# An antibody Fv at the surface of a cold-shock protein

Target, a cold-shock protein from Planococcaceae: MSDEVLSGEGKVKWFDGDKGYGYITAPDGEEFFVETISINMDLGVLVPGQEVKFNIVEGNPERERIATNVTMKF

Starting Fv: VH: QVQLVQSGAEVKKPGASVKVSCKAFGYTFTSHEIHWVRQAPGQGLEWVGWIMPRNGYTTYAQKFQGRVTMTRDTSISTAYMELSRLRSDDTAVYYCARGNPRTHAIGIWGQGTMVTVSS VL: DIQMTQSPSSVSASVGDRVTIACRASESIGDDLNWYQQRPGKAPQLLIYAASTLQSGVPSRFSGSGSGTDFTLTINSLQPEDFATYYCQQDMQPPLTFGGGTKLEIK

The two are predicted to dock like this:
Amino acid sequence: MSDEVLSGEGKVKWFDGDKGYGYITAPDGEEFFVETISINMDLGVLVPGQEVKFNIVEGNPERERIATNVTMKF
Amino acid sequence: QVQLVQSGAEVKKPGASVKVSCKAFGYTFTSHEIHWVRQAPGQGLEWVGWIMPRNGYTTYAQKFQGRVTMTRDTSISTAYMELSRLRSDDTAVYYCARGNPRTHAIGIWGQGTMVTVSS
Amino acid sequence: DIQMTQSPSSVSASVGDRVTIACRASESIGDDLNWYQQRPGKAPQLLIYAASTLQSGVPSRFSGSGSGTDFTLTINSLQPEDFATYYCQQDMQPPLTFGGGTKLEIK
Repeated sequence: MSDEVLSGEGKVKWFDGDKGYGYITAPDGEEFFVETISINMDLGVLVPGQEVKFNIVEGNPERERIATNVTMKF
Repeated sequence: QVQLVQSGAEVKKPGASVKVSCKAFGYTFTSHEIHWVRQAPGQGLEWVGWIMPRNGYTTYAQKFQGRVTMTRDTSISTAYMELSRLRSDDTAVYYCARGNPRTHAIGIWGQGTMVTVSS
Repeated sequence: DIQMTQSPSSVSASVGDRVTIACRASESIGDDLNWYQQRPGKAPQLLIYAASTLQSGVPSRFSGSGSGTDFTLTINSLQPEDFATYYCQQDMQPPLTFGGGTKLEIK
């Protein structure tokens, strides 16, 4: 049951705060979809280049994978 | 076997609107974004925007903001692009195309739809 | 918006020649650069993504190089089917802008 609860790290590629979505790039080049609802409440909005960590909801790499519980990586 | 099939050519007068359809075959429609790219006769490629069929999110090039609307109907695996307040310089072939969800490179293209705007 | 500038706008070459095409971004795009080939009357086809990675089925005579703002597409040993128009495109951030194209013609 926990094989879909993965974690990752990456950098914000872009995020459009008005539209409420964007992408995070992981070190291997994979881009993860992120939307406003998935950002930890303390962050509010993501900016390009910001280092983040997150949970991965969709585990199938042949499809767009989704970042959730996105927080800053210090 | 992956294929995008677009609606047929359109002839429109200035001020009208056009809606081009793009039906997807051979893959899970919601797994990849759909780009719209146009090409005026004898000219280069111009990105119009994209839609994420899974959730309907869109982004448009600023030039088209306020005149273009991209939608989809996931029940029939079809994306749409509507362009309003047409003018003669909107005459172009309009392509829908499937991007790679991890890289966004555009690997699968529809056959194109010619839209002619003339007085 | 990130603007993409291609040069030259056209080039004449013979079968067997080596041809290079340049693409410059108005700001750094890392390696988020794609190359497309378009034959007359046809839809474009992806050749290279991530600046240097060949798309499946693309002949090895095509290669891409560069990072940041300056990129090059190279065609070694030009073949008759390579006479087409080539476009670069950045996919760093929307709008995903194309270069103006380079038409490759037979000499």

The site centres on the target's strand residues Trp14, Tyr21, Tyr23 and Phe33, bordered by charged residues including Lys13, Lys19, Glu30, Glu31 and Glu35, and by the Pro61–Glu64 loop. Binder residues carry H: or L: for the heavy or light chain, and target residues have no prefix. Numbering is sequential along each chain rather than by an antibody scheme. All structures and outcomes here are model predictions, not experimental findings. Each trial mutates the incumbent, the best design so far.

## CDR-H3, CDR-L3 and neighbouring contacts

Trial 1 combines H:Met52Ile and H:Arg102Lys. The methionine rests on Tyr23, while the arginine touches Pro61 and forms a salt bridge with Glu30. Against the starting design, the pair is predicted to be better, and both mutations are kept. H:Ile52 contacts Tyr21, Tyr23 and Phe33. H:Lys102 lies against Glu30 without the salt bridge and forms a backbone-to-backbone hydrogen bond with Glu31, while H:Thr58 gains hydrogen bonds to Lys19 and Tyr21. Broader aromatic packing may help, but neither mutation can be credited alone.

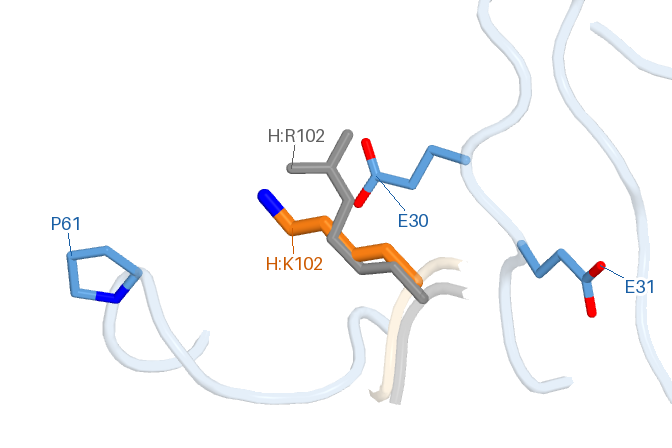
H:Arg102Lys beside Glu30, Glu31 and Pro61, with the old side chain gray, the new one orange and target residues blue. In every panel, a dashed line is a polar contact in that particular model; the text follows the consensus of the predictions, so the two can differ.

Trial 2 makes L:Pro94Ile, replacing a proline that sits against Trp14. Binding is expected to fall sharply relative to the incumbent. The variant cannot be placed reliably on the target. Proline may both shape CDR-L3 and offer a compact ring to the indole.

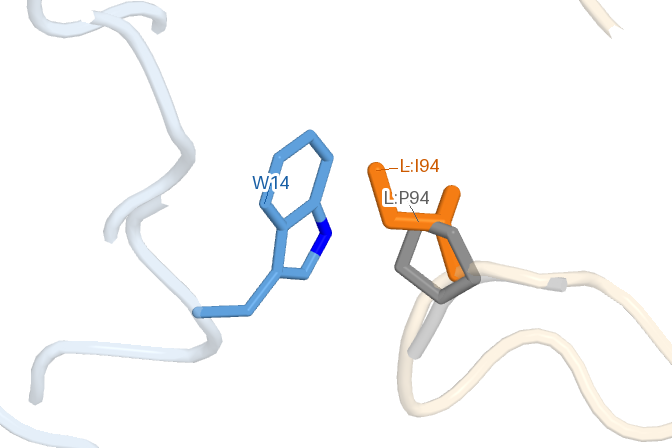
L:Pro94Ile near Trp14, laid onto the earlier design's pose.

Trial 3 pairs H:Ser31Lys with H:Lys102Ser. The CDR-H1 serine touches Arg63, and the lysine contacts Glu30 and the Glu31 backbone. Predicted target engagement is reduced. H:Lys31 brings positive charge against Arg63, while H:Ser102 keeps the backbone bond but loses Glu30. H:Thr58 also loses its bond to Tyr21. Repulsion and lost packing could both contribute.

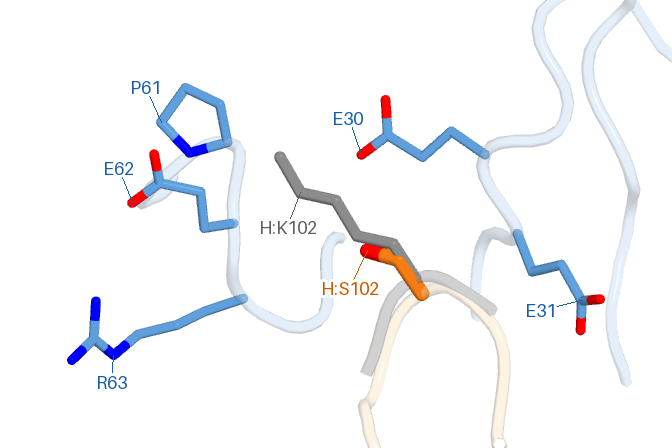
H:Lys102Ser with Glu30, Glu31 and Pro61–Arg63.

## CDR-H2 along the aromatic face

Trial 4 makes H:Tyr57Trp, where tyrosine lies against Tyr21 and Phe33 and hydrogen-bonds to Glu35. The variant is predicted to be about equivalent to the incumbent, which stays. Tryptophan keeps the aromatic contacts and touches Glu35 without the bond, so extra surface may offset the missing hydroxyl.

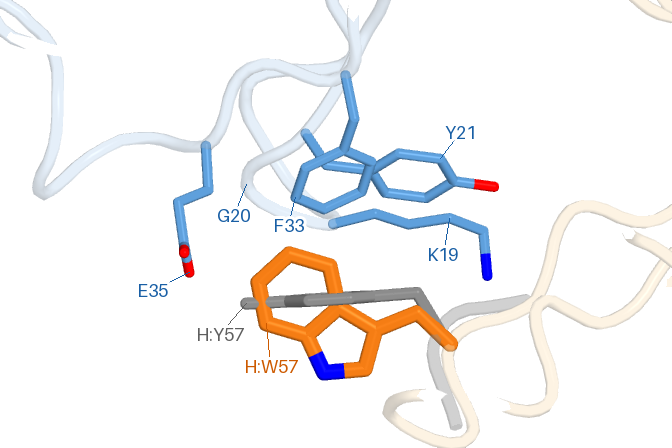
H:Tyr57Trp with Tyr21, Phe33 and Glu35.

Trial 5 combines H:Thr30Asp and H:Ile52Tyr. The threonine has no persistent target contact, whereas the isoleucine meets Tyr21, Tyr23 and Phe33. With both mutations, binding is expected to decrease greatly. No dependable complex emerges. Tyrosine may crowd the aromatic cluster, although this trial cannot separate that from the added charge.

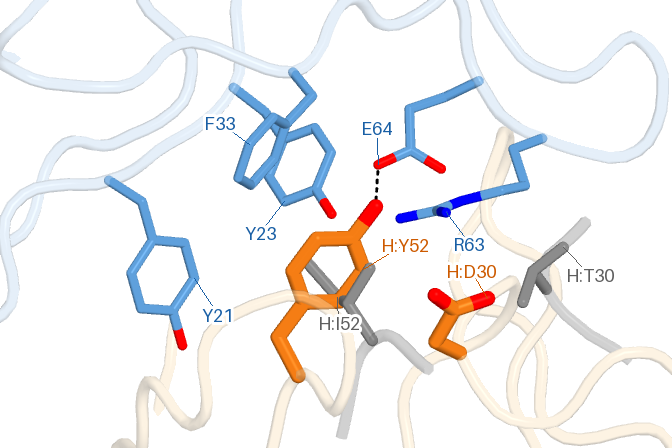
H:Ile52Tyr and H:Thr30Asp with Tyr21, Tyr23, Phe33, Arg63 and Glu64.

Trial 6 makes H:Thr58Trp. The threonine hydrogen-bonds to Lys19 through its side chain, and to Lys19 and Tyr21 through its backbone. Modelled engagement improves, and the variant becomes the incumbent. H:Trp58 retains the Tyr21 bond and trades the Lys19 bonds for packing, while L:Met92 gains contact with Lys13. The broad indole plausibly suits the long aliphatic stem of Lys19.

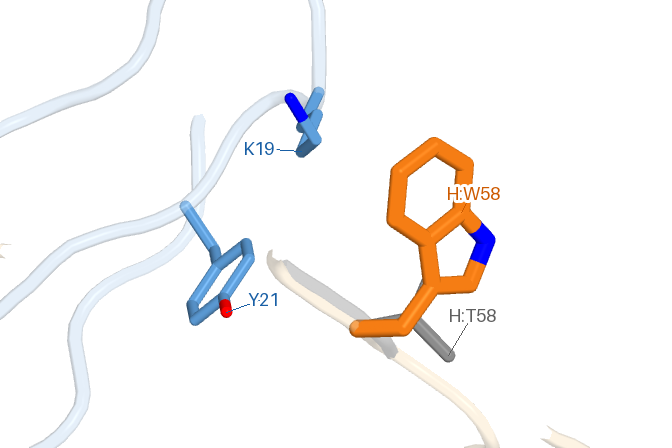
H:Thr58Trp beside Lys19 and Tyr21.

## CDR-H2 and CDR-H3 around Tyr23

Trial 7 pairs H:Arg54Ser with H:His104Asn. The arginine forms a salt bridge with Glu64 and touches Ile66, and the histidine rests on Tyr23 and hydrogen-bonds to Glu31. The pair is predicted to be far worse than the incumbent. Its placement is uncertain, so new contacts cannot be assigned. Both shorter side chains may fail to reach their partners.

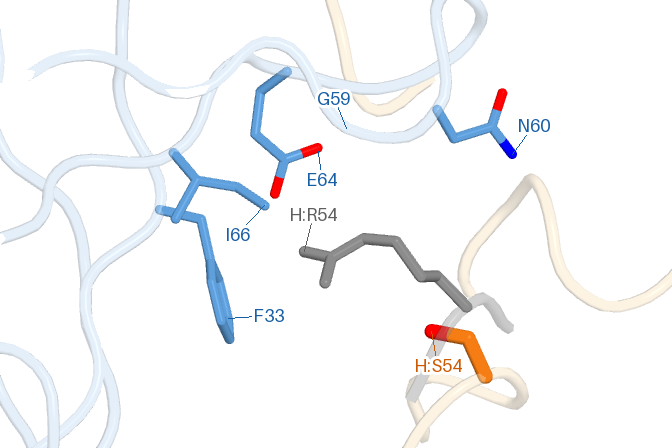
H:Arg54Ser with Phe33, Glu64 and Ile66.

Trial 8 combines H:Ile52Leu and H:His104Thr. In this incumbent the isoleucine contacts Tyr21 and Phe33, and the histidine spans Tyr23 and Glu31. Binding is expected to drop steeply. Leucine keeps the same partners, while threonine bonds to Glu31 but loses Tyr23. That loss suggests a role for the histidine ring, without excluding a cost from leucine.

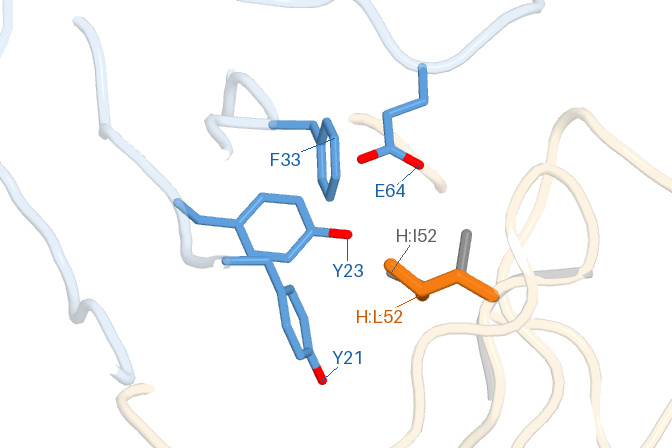
H:Ile52Leu among Tyr21, Tyr23 and Phe33.

Trial 9 makes H:Trp50Pro. The tryptophan lies against Trp14 and Tyr23 and hydrogen-bonds to Tyr21. Computed engagement is greatly reduced, with no trustworthy binding geometry. Proline offers neither the aromatic surface nor the hydrogen-bond donor, and may also distort the binder's strand.

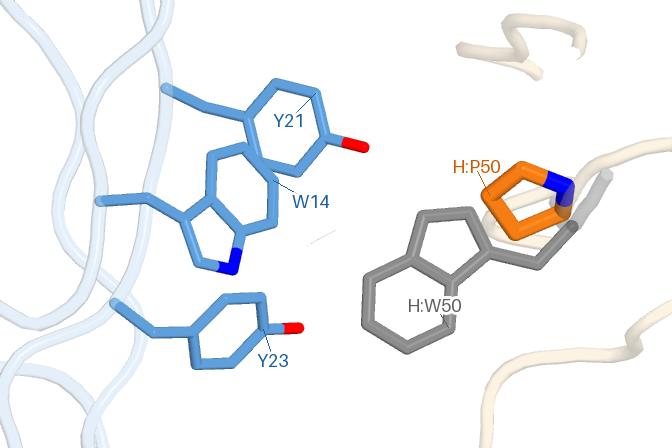
H:Trp50Pro with Trp14, Tyr21 and Tyr23, laid onto the earlier design's pose.

Trial 10 makes H:His104Thr alone, at the contact with Tyr23 and Glu31. Against the incumbent, the prediction is far worse. Threonine only grazes Lys13 and Glu31, and L:Met92 loses Lys13. This mutation thus suffices for a large penalty, probably because threonine cannot cover Tyr23 as the imidazole does.

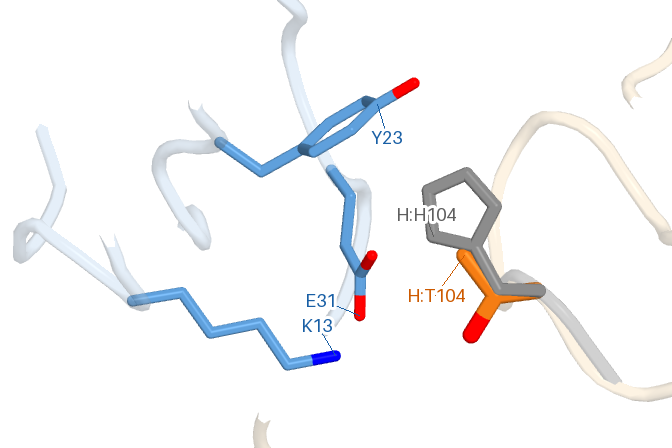
H:His104Thr with Lys13, Tyr23 and Glu31.

## CDR-H2 at Tyr21 and Phe33

Trial 11 makes H:Tyr57Trp, now next to H:Trp58. The tyrosine still contacts Tyr21 and Phe33 and bonds to Glu35. In this background, binding is expected to decrease. H:Trp57 touches Gly20, Tyr21, Phe33 and Glu35 but lacks the hydrogen bond, and L:Met92 loses Lys13. Since the same mutation is roughly neutral beside H:Thr58, adjacent tryptophans may be harder to accommodate.

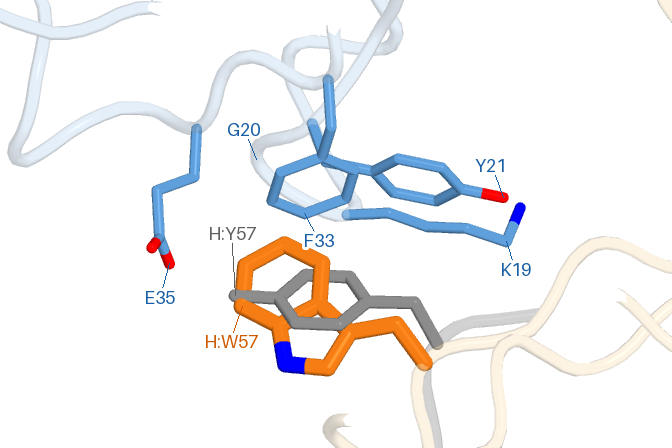
H:Tyr57Trp with Gly20, Tyr21, Phe33 and Glu35.

Trial 12 makes H:Ile52Tyr alone, where isoleucine meets Tyr21 and Phe33. Predicted engagement is much reduced, and the Fv has no reliable placement. The large loss in trial 5 therefore does not require H:Thr30Asp. A phenol ring is probably too bulky for this space.

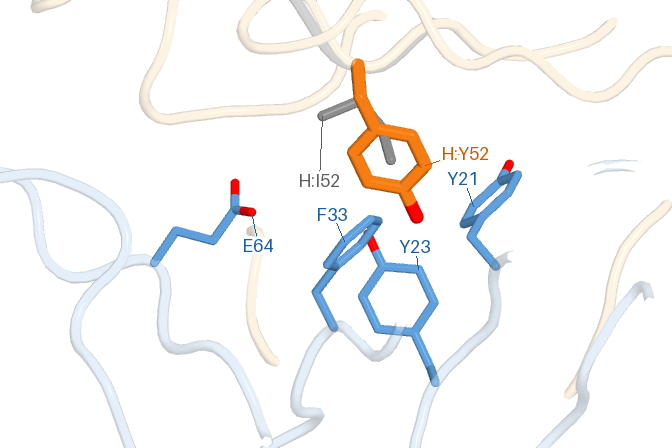
H:Ile52Tyr with Tyr21, Tyr23 and Phe33, laid onto the earlier design's pose.

## The edges of the site

Trial 13 makes H:Thr103Arg, replacing a threonine that only brushes Glu31. The variant is predicted to be better and becomes the incumbent. H:Arg103 lies against Gly29. The H:Ser31 backbone and H:His32 gain hydrogen bonds to the backbones of Glu64 and Glu62, respectively. H:Tyr57 adds packing against Glu35, while H:Pro101 loses Glu64. Arginine forms no salt bridge here, so the benefit may come from general attraction to an acidic region or from closer seating of CDR-H1.

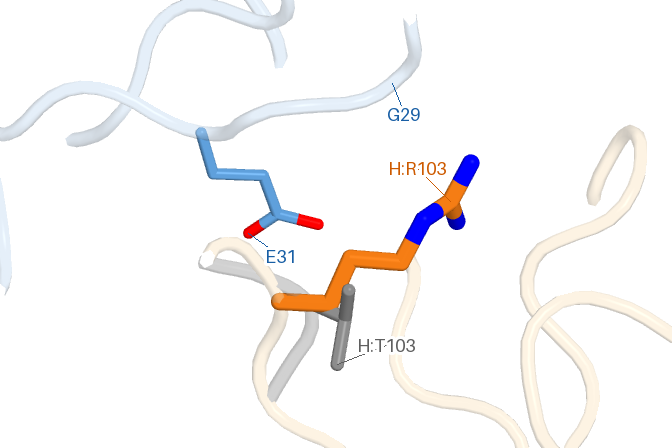
H:Thr103Arg beside Gly29 and Glu31.

Trial 14 combines H:Arg54Ile and L:Pro94Leu. The arginine pairs with Glu64 and touches Ile66, and the proline meets Trp14. Binding is expected to fall far below the incumbent's. The complex is too uncertain to read. Losing either the charge or the proline ring could be responsible.

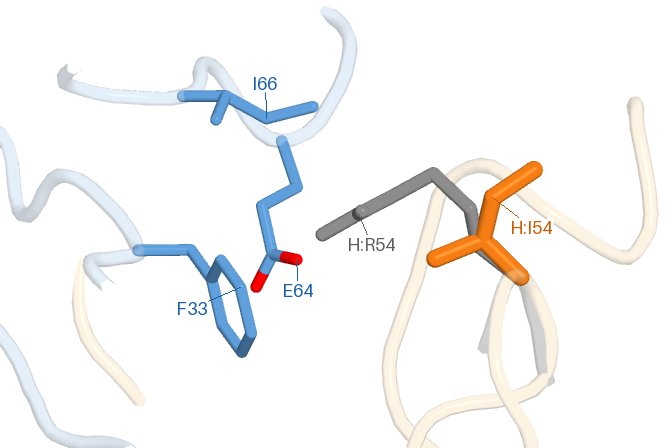
H:Arg54Ile with Phe33, Glu64 and Ile66, laid onto the earlier design's pose.

## Heavy-chain contacts across the strands

Trial 15 pairs H:Thr59Asn with H:His104Leu. The threonine hydrogen-bonds to Tyr21, while the histidine contacts Tyr23 and Glu31 and bonds to the latter. Modelled engagement is strongly reduced. H:Asn59 merely skims Asp16, Lys19 and Tyr21. H:Leu104 keeps Tyr23 but bonds to Glu31 only through its backbone. Salt bridges appear from H:Arg103 to Glu31 and L:Asp91 to Lys13, yet the CDR-H1 bonds and the H:Trp50 contact with Tyr23 vanish. The new charge pairs apparently cannot replace the original fit.

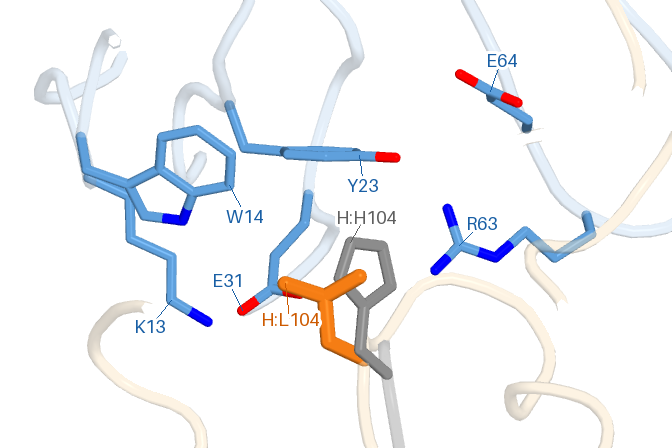
H:His104Leu with Lys13, Trp14, Tyr23 and Glu31.

Trial 16 combines H:Tyr57Lys and H:Thr59Pro. The tyrosine covers Tyr21, Phe33 and Glu35, and the threonine bonds to Tyr21. Relative to the incumbent, the pair is predicted to be far worse. No credible docking results. Although lysine could complement Glu35, losing the ring and hydroxyls, or constraining the backbone, may outweigh that attraction.

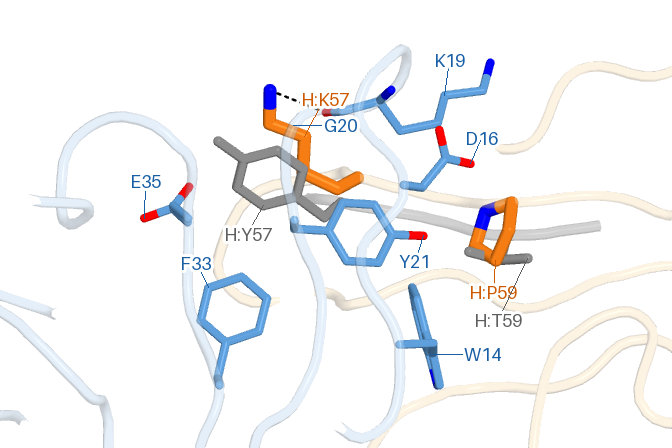
H:Tyr57Lys and H:Thr59Pro with Lys19, Tyr21, Phe33 and Glu35.

Trial 17 makes H:Asn55Pro, at a residue in marginal contact with Phe33. Binding is expected to decrease substantially. Proline is equally marginal there, but the H:Arg54 salt bridge and the CDR-H1 hydrogen bonds disappear. The effect is probably indirect, through a change in CDR-H2 shape.

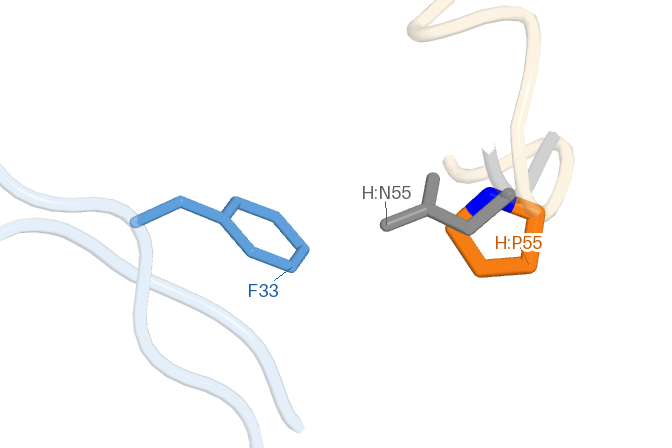
H:Asn55Pro near Phe33.

Trial 18 combines H:Ile52Val and H:His104Phe. The isoleucine contacts Tyr21 and Phe33, and the histidine touches Tyr23 and bonds to Glu31. The predicted effect on engagement is a large reduction. Valine scarcely reaches Tyr21. Phenylalanine meets Lys13, Tyr23 and Glu31 without a hydrogen bond, and CDR-H1 loses its bonds and its Arg63 contact. An underfilled position 52 and a nonpolar ring at 104 may both matter.

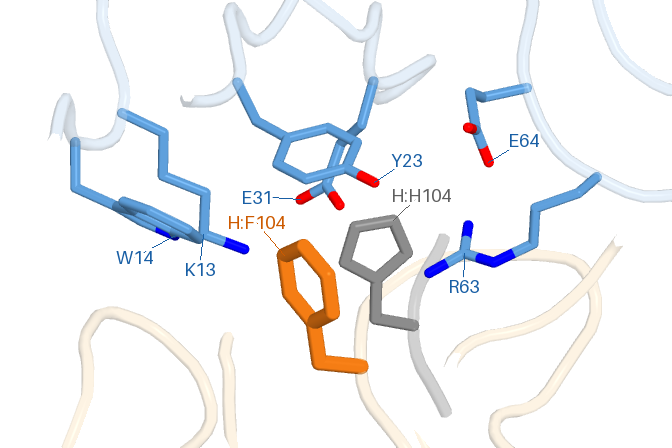
H:His104Phe with Lys13, Trp14, Tyr23 and Glu31.

## The whole interface

The best design is the trial 13 variant, which carries H:Met52Ile, H:Thr58Trp, H:Arg102Lys and H:Thr103Arg. It is predicted to be far better than the start, and its interface is modelled with confidence.

Its sequence: VH: QVQLVQSGAEVKKPGASVKVSCKAFGYTFTSHEIHWVRQAPGQGLEWVGWIIPRNGYWTYAQKFQGRVTMTRDTSISTAYMELSRLRSDDTAVYYCARGNPKRHAIGIWGQGTMVTVSS VL: DIQMTQSPSSVSASVGDRVTIACRASESIGDDLNWYQQRPGKAPQLLIYAASTLQSGVPSRFSGSGSGTDFTLTINSLQPEDFATYYCQQDMQPPLTFGGGTKLEIK

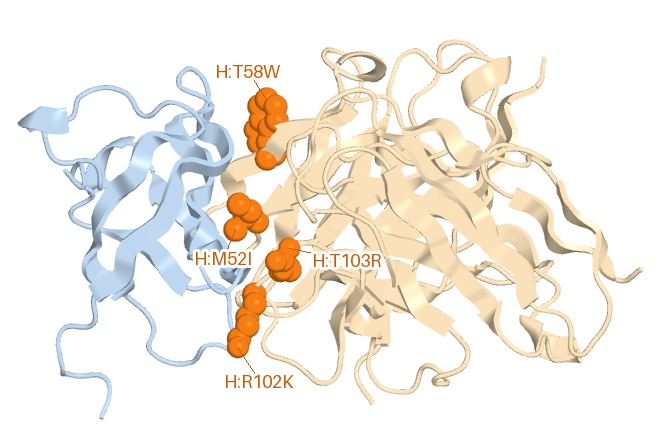
The final complex, with the target pale blue, the binder pale orange and side chains that differ from the start shown as orange spheres.

The predictions favor close coverage of the target's aromatic face: H:Trp50 against Trp14 and Tyr23, L:Pro94 against Trp14, and a medium-sized aliphatic residue, H:Ile52, against Tyr21 and Phe33. They also favor rings that both pack and hydrogen-bond, with H:Tyr57 reaching Glu35 and H:His104 linking Tyr23 to Glu31. H:Thr59 supplies a bond to Tyr21, though it is never varied alone.

At the rim, the favored design has a broad ring, H:Trp58, against Lys19, and an acid, L:Asp32, paired with Lys13. Long basic side chains face the acidic regions, with H:Arg54 at Glu64 and H:Lys102 and H:Arg103 along Gly29–Glu31. Among these basic residues, only H:Arg103 has its benefit isolated.

The predictions argue against tyrosine at H:52, proline at H:50 or H:55, adjacent tryptophans at H:57 and H:58, and replacing H:His104 or L:Pro94. More tentatively, they disfavor positive charge beside Arg63.